A tyrosine flanked by leucines stands out near the C-terminus of the target, a DUF465 domain-containing protein from Pseudomonadota. It belongs to a largely helical site where aromatic and aliphatic side chains lie beside a stretch of lysines and aspartates. An 80-residue minibinder is varied against this site one edit at a time, and each variant is compared with the baseline, meaning the best design up to that point. All structures and effects on binding described here are calculated, and only experiments could confirm them.

The target sequence is: MFPEYRDLISKLKVEDAHFARLFERHNELDQKIKNQEANIELATHEEIENLKKEKLHIKDELYAILKQKA

The starting binder sequence is: SMEDKATRLVDELVEVILERLGPGSEELADEFEDYLWINIIAYGFEPEGIAEAVRETAEDLGLEKLEEEFLRVFRRIMSQ

Folding the sequences together gives this model.
């Protein structure tokens, strides 16, 4: 159980502008990928794959920050 | 509470990883737990958000083969 990570994430989203911006960017990419996969927004397979890679890189950054701050 | 259910879910999914992948999977299980919490916070503490977090975390870490089992555990916990 990692209740401290849960609390830390919530705290950083409010108190750290860089961390908050990463979460915001993650959510933007997620919605864009979903729209493209549902054919609501046109995109090639390559474009979708590149967005998925960017979203994963953002998560890696979030994870690194959490490990450093924990 | 939904947070209590999420905590139990995280713990049980870590156990699934350790059982299915066996010795040497401890680092991957730790990463799964951390990424799952990141995704739960991102998508929200509602059943739909938690389910999405489970699917995405499995995909993030290359555990798609376990995704169906993860979702069965999720559904069982949410029904409690």

In the starting model, the binder's second helix lays Y35, I38, I41 and A42 against a surface formed by target I9, F23, K59, L62, Y63 and L66. Its third helix presents the acidic E52, E56 and D60 to target K34, K55 and K59. Both chains have a D30 and a D60, so the chain is specified whenever these appear.

The first variant, W37V in the second helix, is predicted to be tolerated, with no clear change from the baseline. The tryptophan rests against target F2, whereas the valine touches target M1, F2 and Y5. Other contacts form around the target's N-terminus, but binder I38 loses target L62 and binder I41 loses target F23. Gains and losses may cancel, and the edit is not kept.

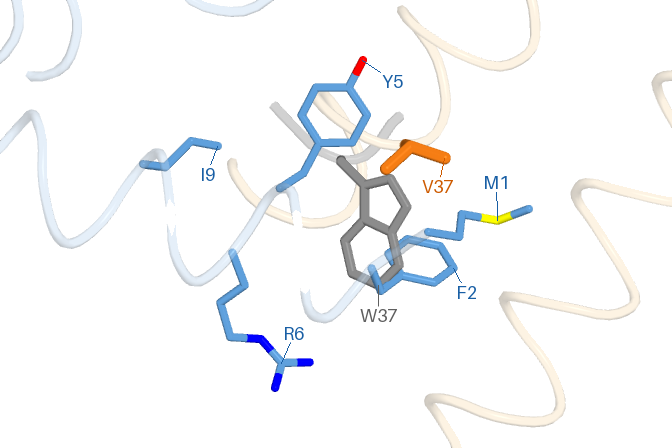
W37V is shown with target M1, F2, Y5, R6 and I9, with the old side chain in gray, the new one in orange and the target's residues in blue. Throughout, dashed lines are the polar contacts of just the one model drawn; the text follows the consensus of the predictions, so the two can differ.

In the first helix, E3L is predicted to impair binding. The glutamate only grazes target R6, and with leucine the complex has no reliable modelled arrangement. Losing an attraction to the arginine could contribute, although so slight a contact hardly explains the result.

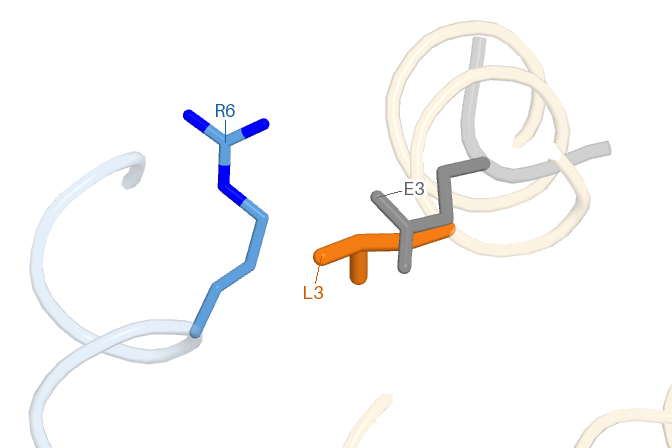
E3L is shown beside target R6.

The third-helix edit E56Y is disfavored by the calculation. Despite lying near the like-charged target D30, the glutamate forms salt bridges with target K55 and K59. The tyrosine variant cannot be placed on the target with confidence, which suggests that a bulky, neutral ring is a poor substitute for a carboxylate between these lysines.

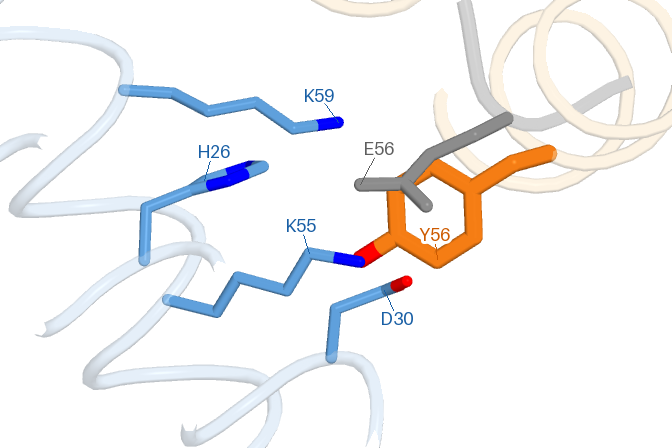
E56Y is shown with target H26, D30, K55 and K59.

N39E, in the second helix, leaves predicted binding about the same. The asparagine hydrogen-bonds to target K59, while the glutamate lies against that lysine, forms a salt bridge with it and hydrogen-bonds to target H26. The cost of stripping water from a charged group may offset these additions, and the baseline keeps N39.

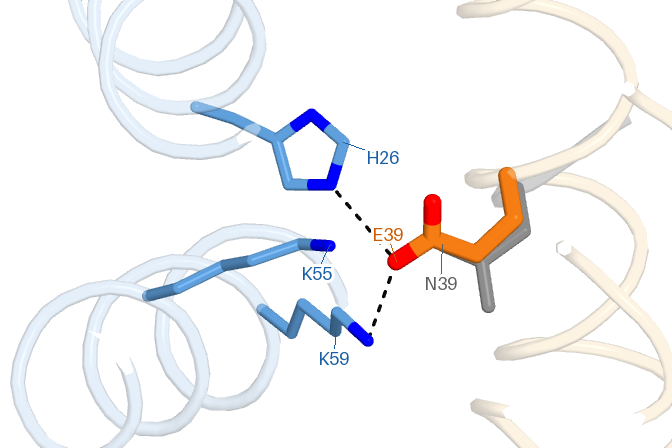
N39E is shown near target H26, K55 and K59.

In the loop after the second helix, F45L is predicted to be tolerated, without advantage. The phenylalanine lies against target R6, and the leucine meets target F2 instead in a shifted pose. Binder E3 and W37 gain contacts near the target's N-terminus, while binder Y35, I38 and I41 lose their packing on target K59, L62 and F23, respectively. This looks like an even trade, and the baseline stands.

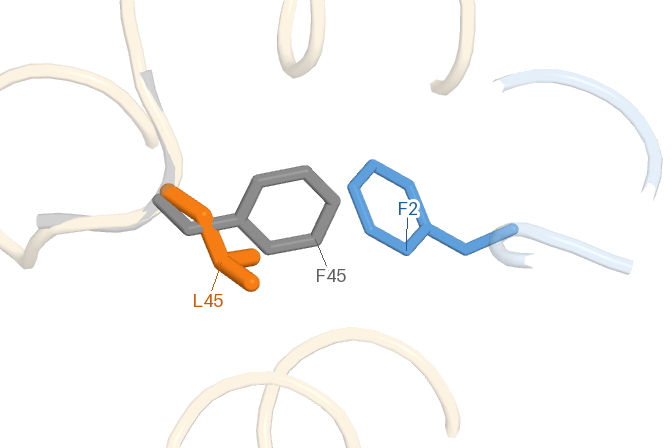
F45L is shown beside target F2, with the old binder laid onto the new pose.

At the same position, F45W is predicted to be neutral. Tryptophan leans on target R6 just as phenylalanine does, and its larger ring finds no further partner. This loop position seems to accept hydrophobic side chains of several sizes, and F45 stays.

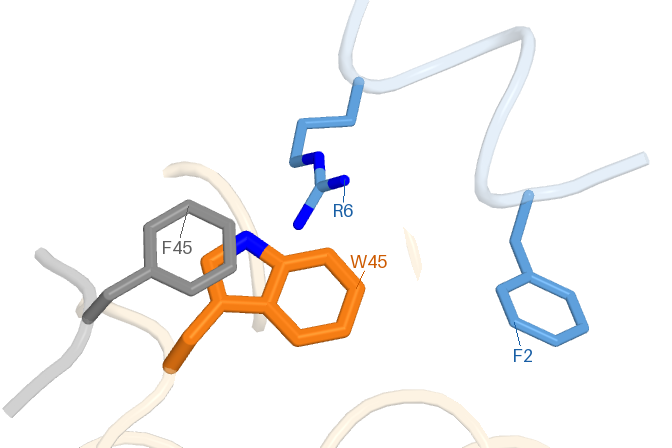
F45W is shown with target F2 and R6.

The charge reversal E56K is predicted to be damaging. It puts a positive side chain where glutamate pairs with target K55 and K59, and no dependable pose emerges. Repulsion may play a part, but since tyrosine is also disfavored here, the simplest inference is that the negative charge itself matters.

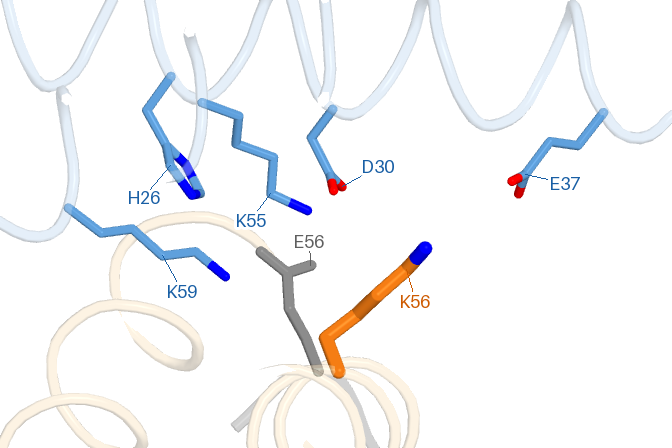
E56K is shown among target H26, D30, E37, K55 and K59.

Y35N, in the second helix, is predicted to impair binding. The tyrosine lies against target K59 and Y63 and hydrogen-bonds to target D60, whereas the asparagine variant has no well-defined placement. Asparagine can form hydrogen bonds, but it is probably too short to reach the aspartate and offers no ring for packing.

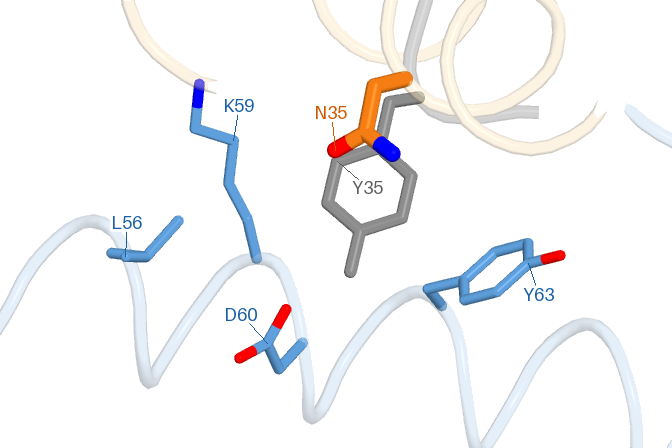
Y35N is shown with target L56, K59, D60 and Y63.

Near the end of that helix, A42G is disfavored by the calculation. The alanine's methyl group touches target F23, and with glycine the docking becomes uncertain. Glycine both removes this small nonpolar contact and tends to loosen a helix, so either effect could be responsible.

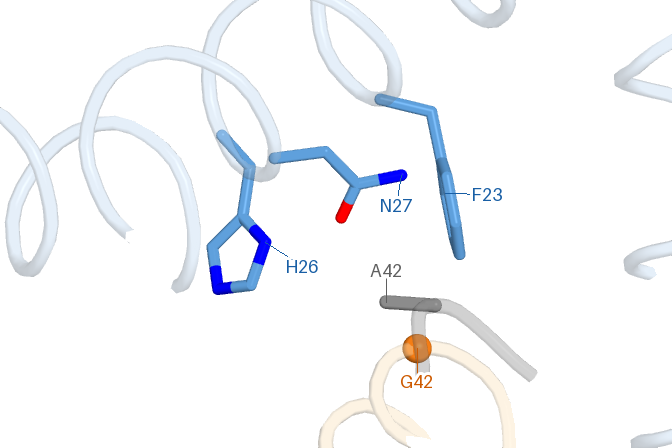
A42G is shown near target F23, H26 and N27.

One residue earlier, I41F is predicted to improve binding greatly. The isoleucine contacts target I9 and F23, and the phenylalanine keeps both while extending to target R6 and S10. The backbone of binder A42 also gains a hydrogen bond to target N27. The broad ring appears to fill space between the target's helices that isoleucine covers only in part, and this variant becomes the baseline.

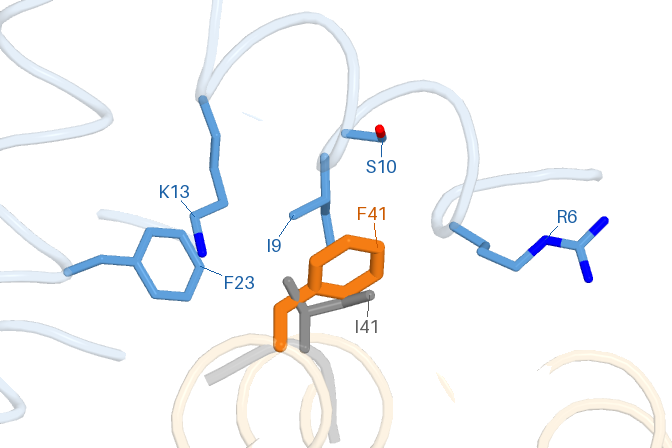
I41F is shown among target R6, I9, S10, K13 and F23.

On this new baseline, Y35L is predicted to be severely damaging. The tyrosine's packing against target K59 and Y63 and its hydrogen bond to target D60 all disappear, and leucine makes no lasting contact in their place. Binder I38 also loses touch with target F23. Hydrophobicity alone seems insufficient without the tyrosine's reach, flat ring and hydroxyl.

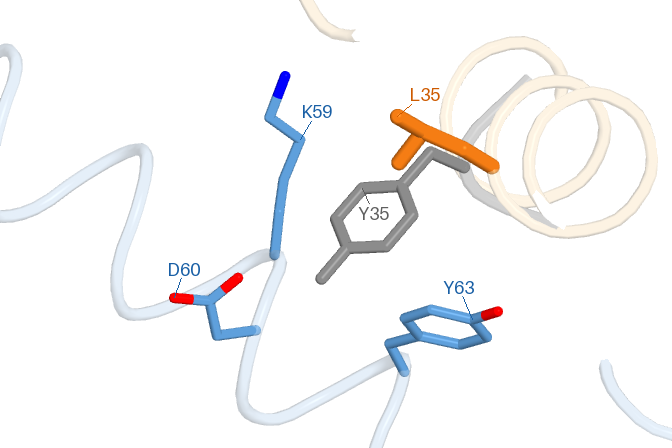
Y35L is shown with target K59, D60 and Y63.

I38Y, in the middle of the binding helix, is strongly disfavored by the calculation. In the baseline the isoleucine nestles among target F23, K59, L62, Y63 and L66, and with tyrosine no trustworthy pose is found. This enclosed, mostly nonpolar spot probably has neither room for the ring nor a good partner for its hydroxyl.

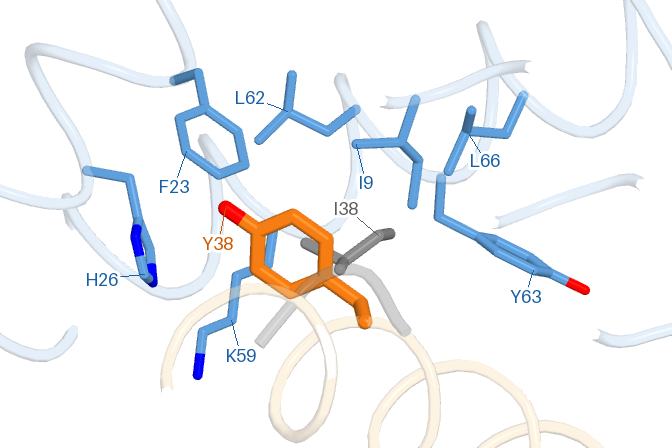
I38Y is shown among target I9, F23, H26, K59, L62, Y63 and L66.

In the third helix, the charge reversal E52R is predicted to be advantageous. The glutamate pairs with target K34 but sits close to target D30. Arginine inverts this arrangement, forming a salt bridge with target D30 while lying near target K34 and K55. Binder N39 gains packing on target K59, although the hydrogen bonds from binder A42 to target N27 and from binder Y43 to target D30 are lost. Pairing with the aspartate apparently outweighs these costs, and E52R joins I41F in the baseline.

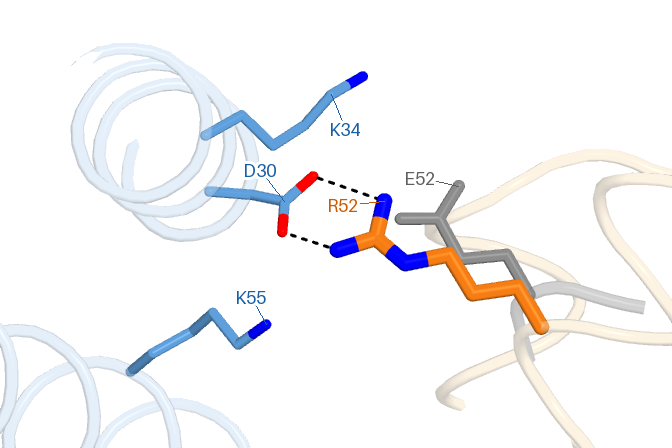
E52R is shown with target D30, K34 and K55.

T7Y, in the first helix, is predicted to impair binding. The threonine hydrogen-bonds to target R6, and the tyrosine retains such a bond while also lying against the arginine. The contacts do not account for this outcome, which shows that an added contact need not make a better design.

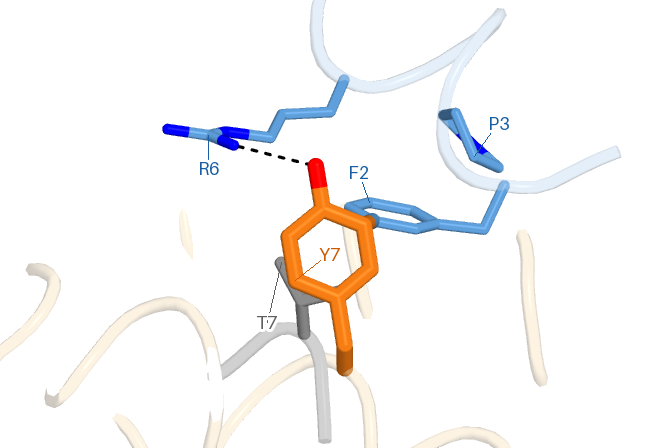
T7Y is shown near target F2, P3 and R6.

The edit D60S in the binder's third helix is disfavored by the calculation. The aspartate touches target L56 and forms a salt bridge with target K59, whereas serine holds no steady contact. Binder Y43 gains a hydrogen bond to target K59, but binder E56 loses its salt bridge to target K55. Poorer charge pairing along these lysines is the likely cause.

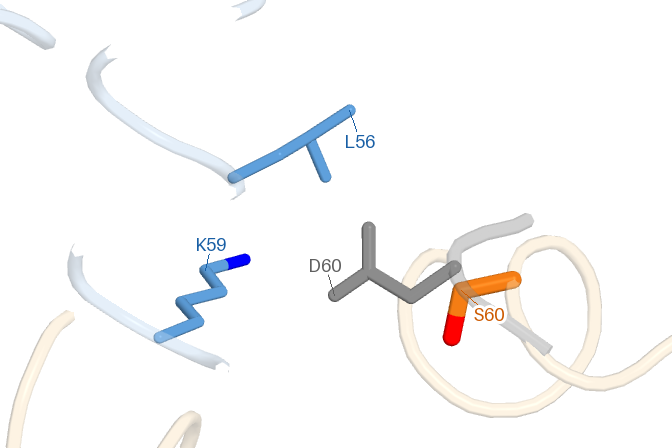
Binder D60S is shown with target L56 and K59.

Back in the second helix, Y35V is predicted to impair binding sharply. Valine still touches target Y63 but lacks the tyrosine's contacts with target K59 and target D60. Packing is also lost between binder N39 and target K59, and between binder D60 and target L56. Taken with asparagine and leucine, this suggests that the position needs tyrosine's combination of ring and hydroxyl, although no variant separates the two.

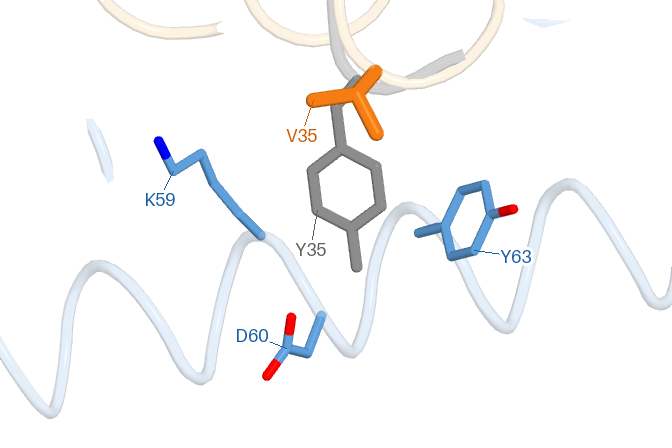
Y35V is shown beside target K59, D60 and Y63.

The neighboring edit D34A is strongly favored by the calculation. Alanine sits against target Y5 and Y63, as the aspartate does, so the visible changes lie elsewhere. One turn away, binder D30 gains hydrogen bonds to both tyrosines and packs against target Y5, while binder I38 loses its contact with target Y63. A small, helix-favoring residue plausibly avoids burying a charge against the rings and lets binder D30 engage them. D34A is carried into the baseline.

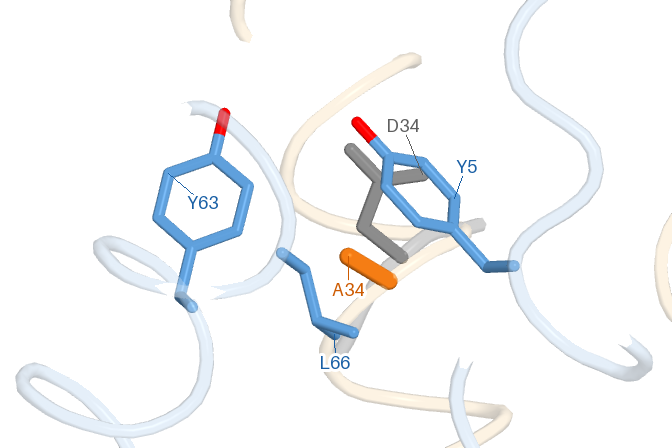
D34A is shown with target Y5, Y63 and L66.

Lengthening that nearby binder aspartate, in D30E, is predicted to be tolerated, with little net change. Glutamate keeps the hydrogen bond and packing with target Y5 but loses the hydrogen bond to target Y63 and a salt bridge with target K67. Those particular contacts may therefore contribute little by themselves. The baseline retains the aspartate.

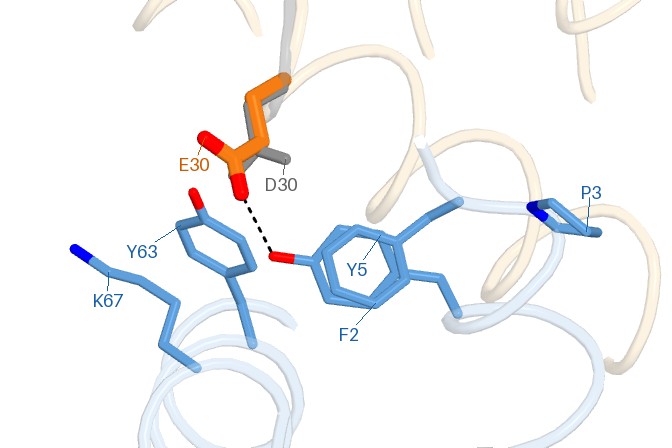
Binder D30E is shown among target F2, P3, Y5, Y63 and K67.

I38E, in the second helix, is predicted to be highly damaging. In this baseline the isoleucine rests on target L62 and L66, and the glutamate variant cannot be docked with any certainty. Burying a carboxylate against leucines is generally costly. Like the tyrosine variant, this one points to a need for a nonpolar side chain of moderate size.

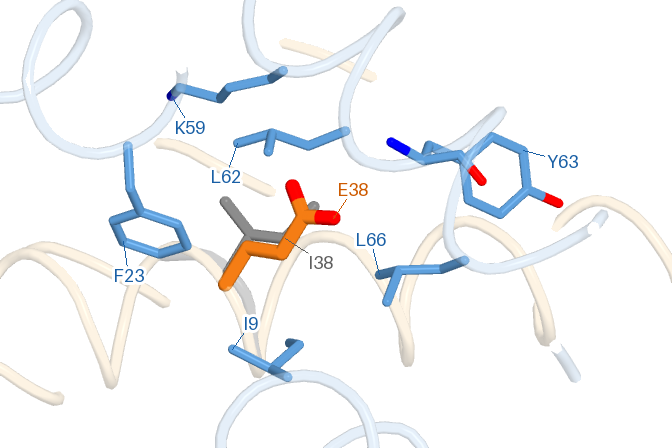
I38E is shown with target I9, F23, K59, L62, Y63 and L66, with the variant laid onto the earlier design's pose.

The best design of the series combines I41F, E52R and D34A. It is predicted to bind far better than the starting design, and its interface is modelled with confidence.

Its sequence is: SMEDKATRLVDELVEVILERLGPGSEELADEFEAYLWINIFAYGFEPEGIARAVRETAEDLGLEKLEEEFLRVFRRIMSQ

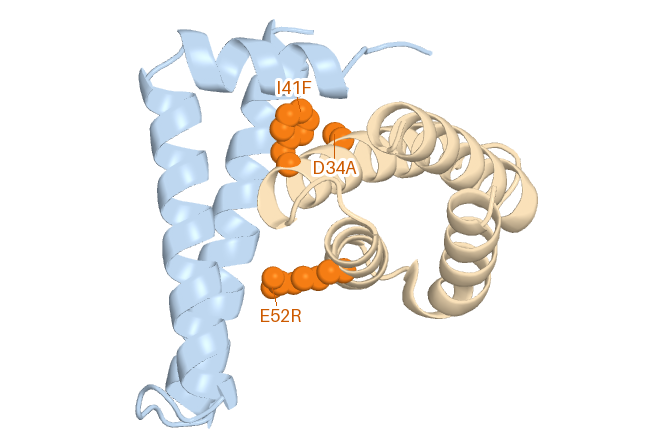
The whole final complex is shown with the target in pale blue, the binder in pale orange and the side chains that differ from the start as orange spheres.

Against this target, the predictions favor a binder whose second helix carries the interface with closely fitted side chains. These are a small, uncharged alanine at position 34 against target Y5 and Y63, and a tyrosine at 35 spanning target K59, Y63 and target D60. Further along, they favor an aliphatic isoleucine at 38 on target L62 and L66, an aromatic ring at 41 reaching from target F23 to R6 and S10, and alanine over glycine at 42. On the third helix they favor charges matched to individual partners, with acids at binder positions 56 and 60 facing the lysine pair of target K55 and K59, and an arginine at 52 for target D30.

Binder positions 30, 37, 39 and 45 accept the substitutions tried without predicted gain, whereas the first helix fares better with E3 and T7 than with their more hydrophobic replacements. The changes to avoid, according to the calculations, are removing the acids at binder positions 56 and 60 and, above all, replacing the tyrosine at 35 with a smaller nonaromatic residue or placing a bulky or charged side chain at 38.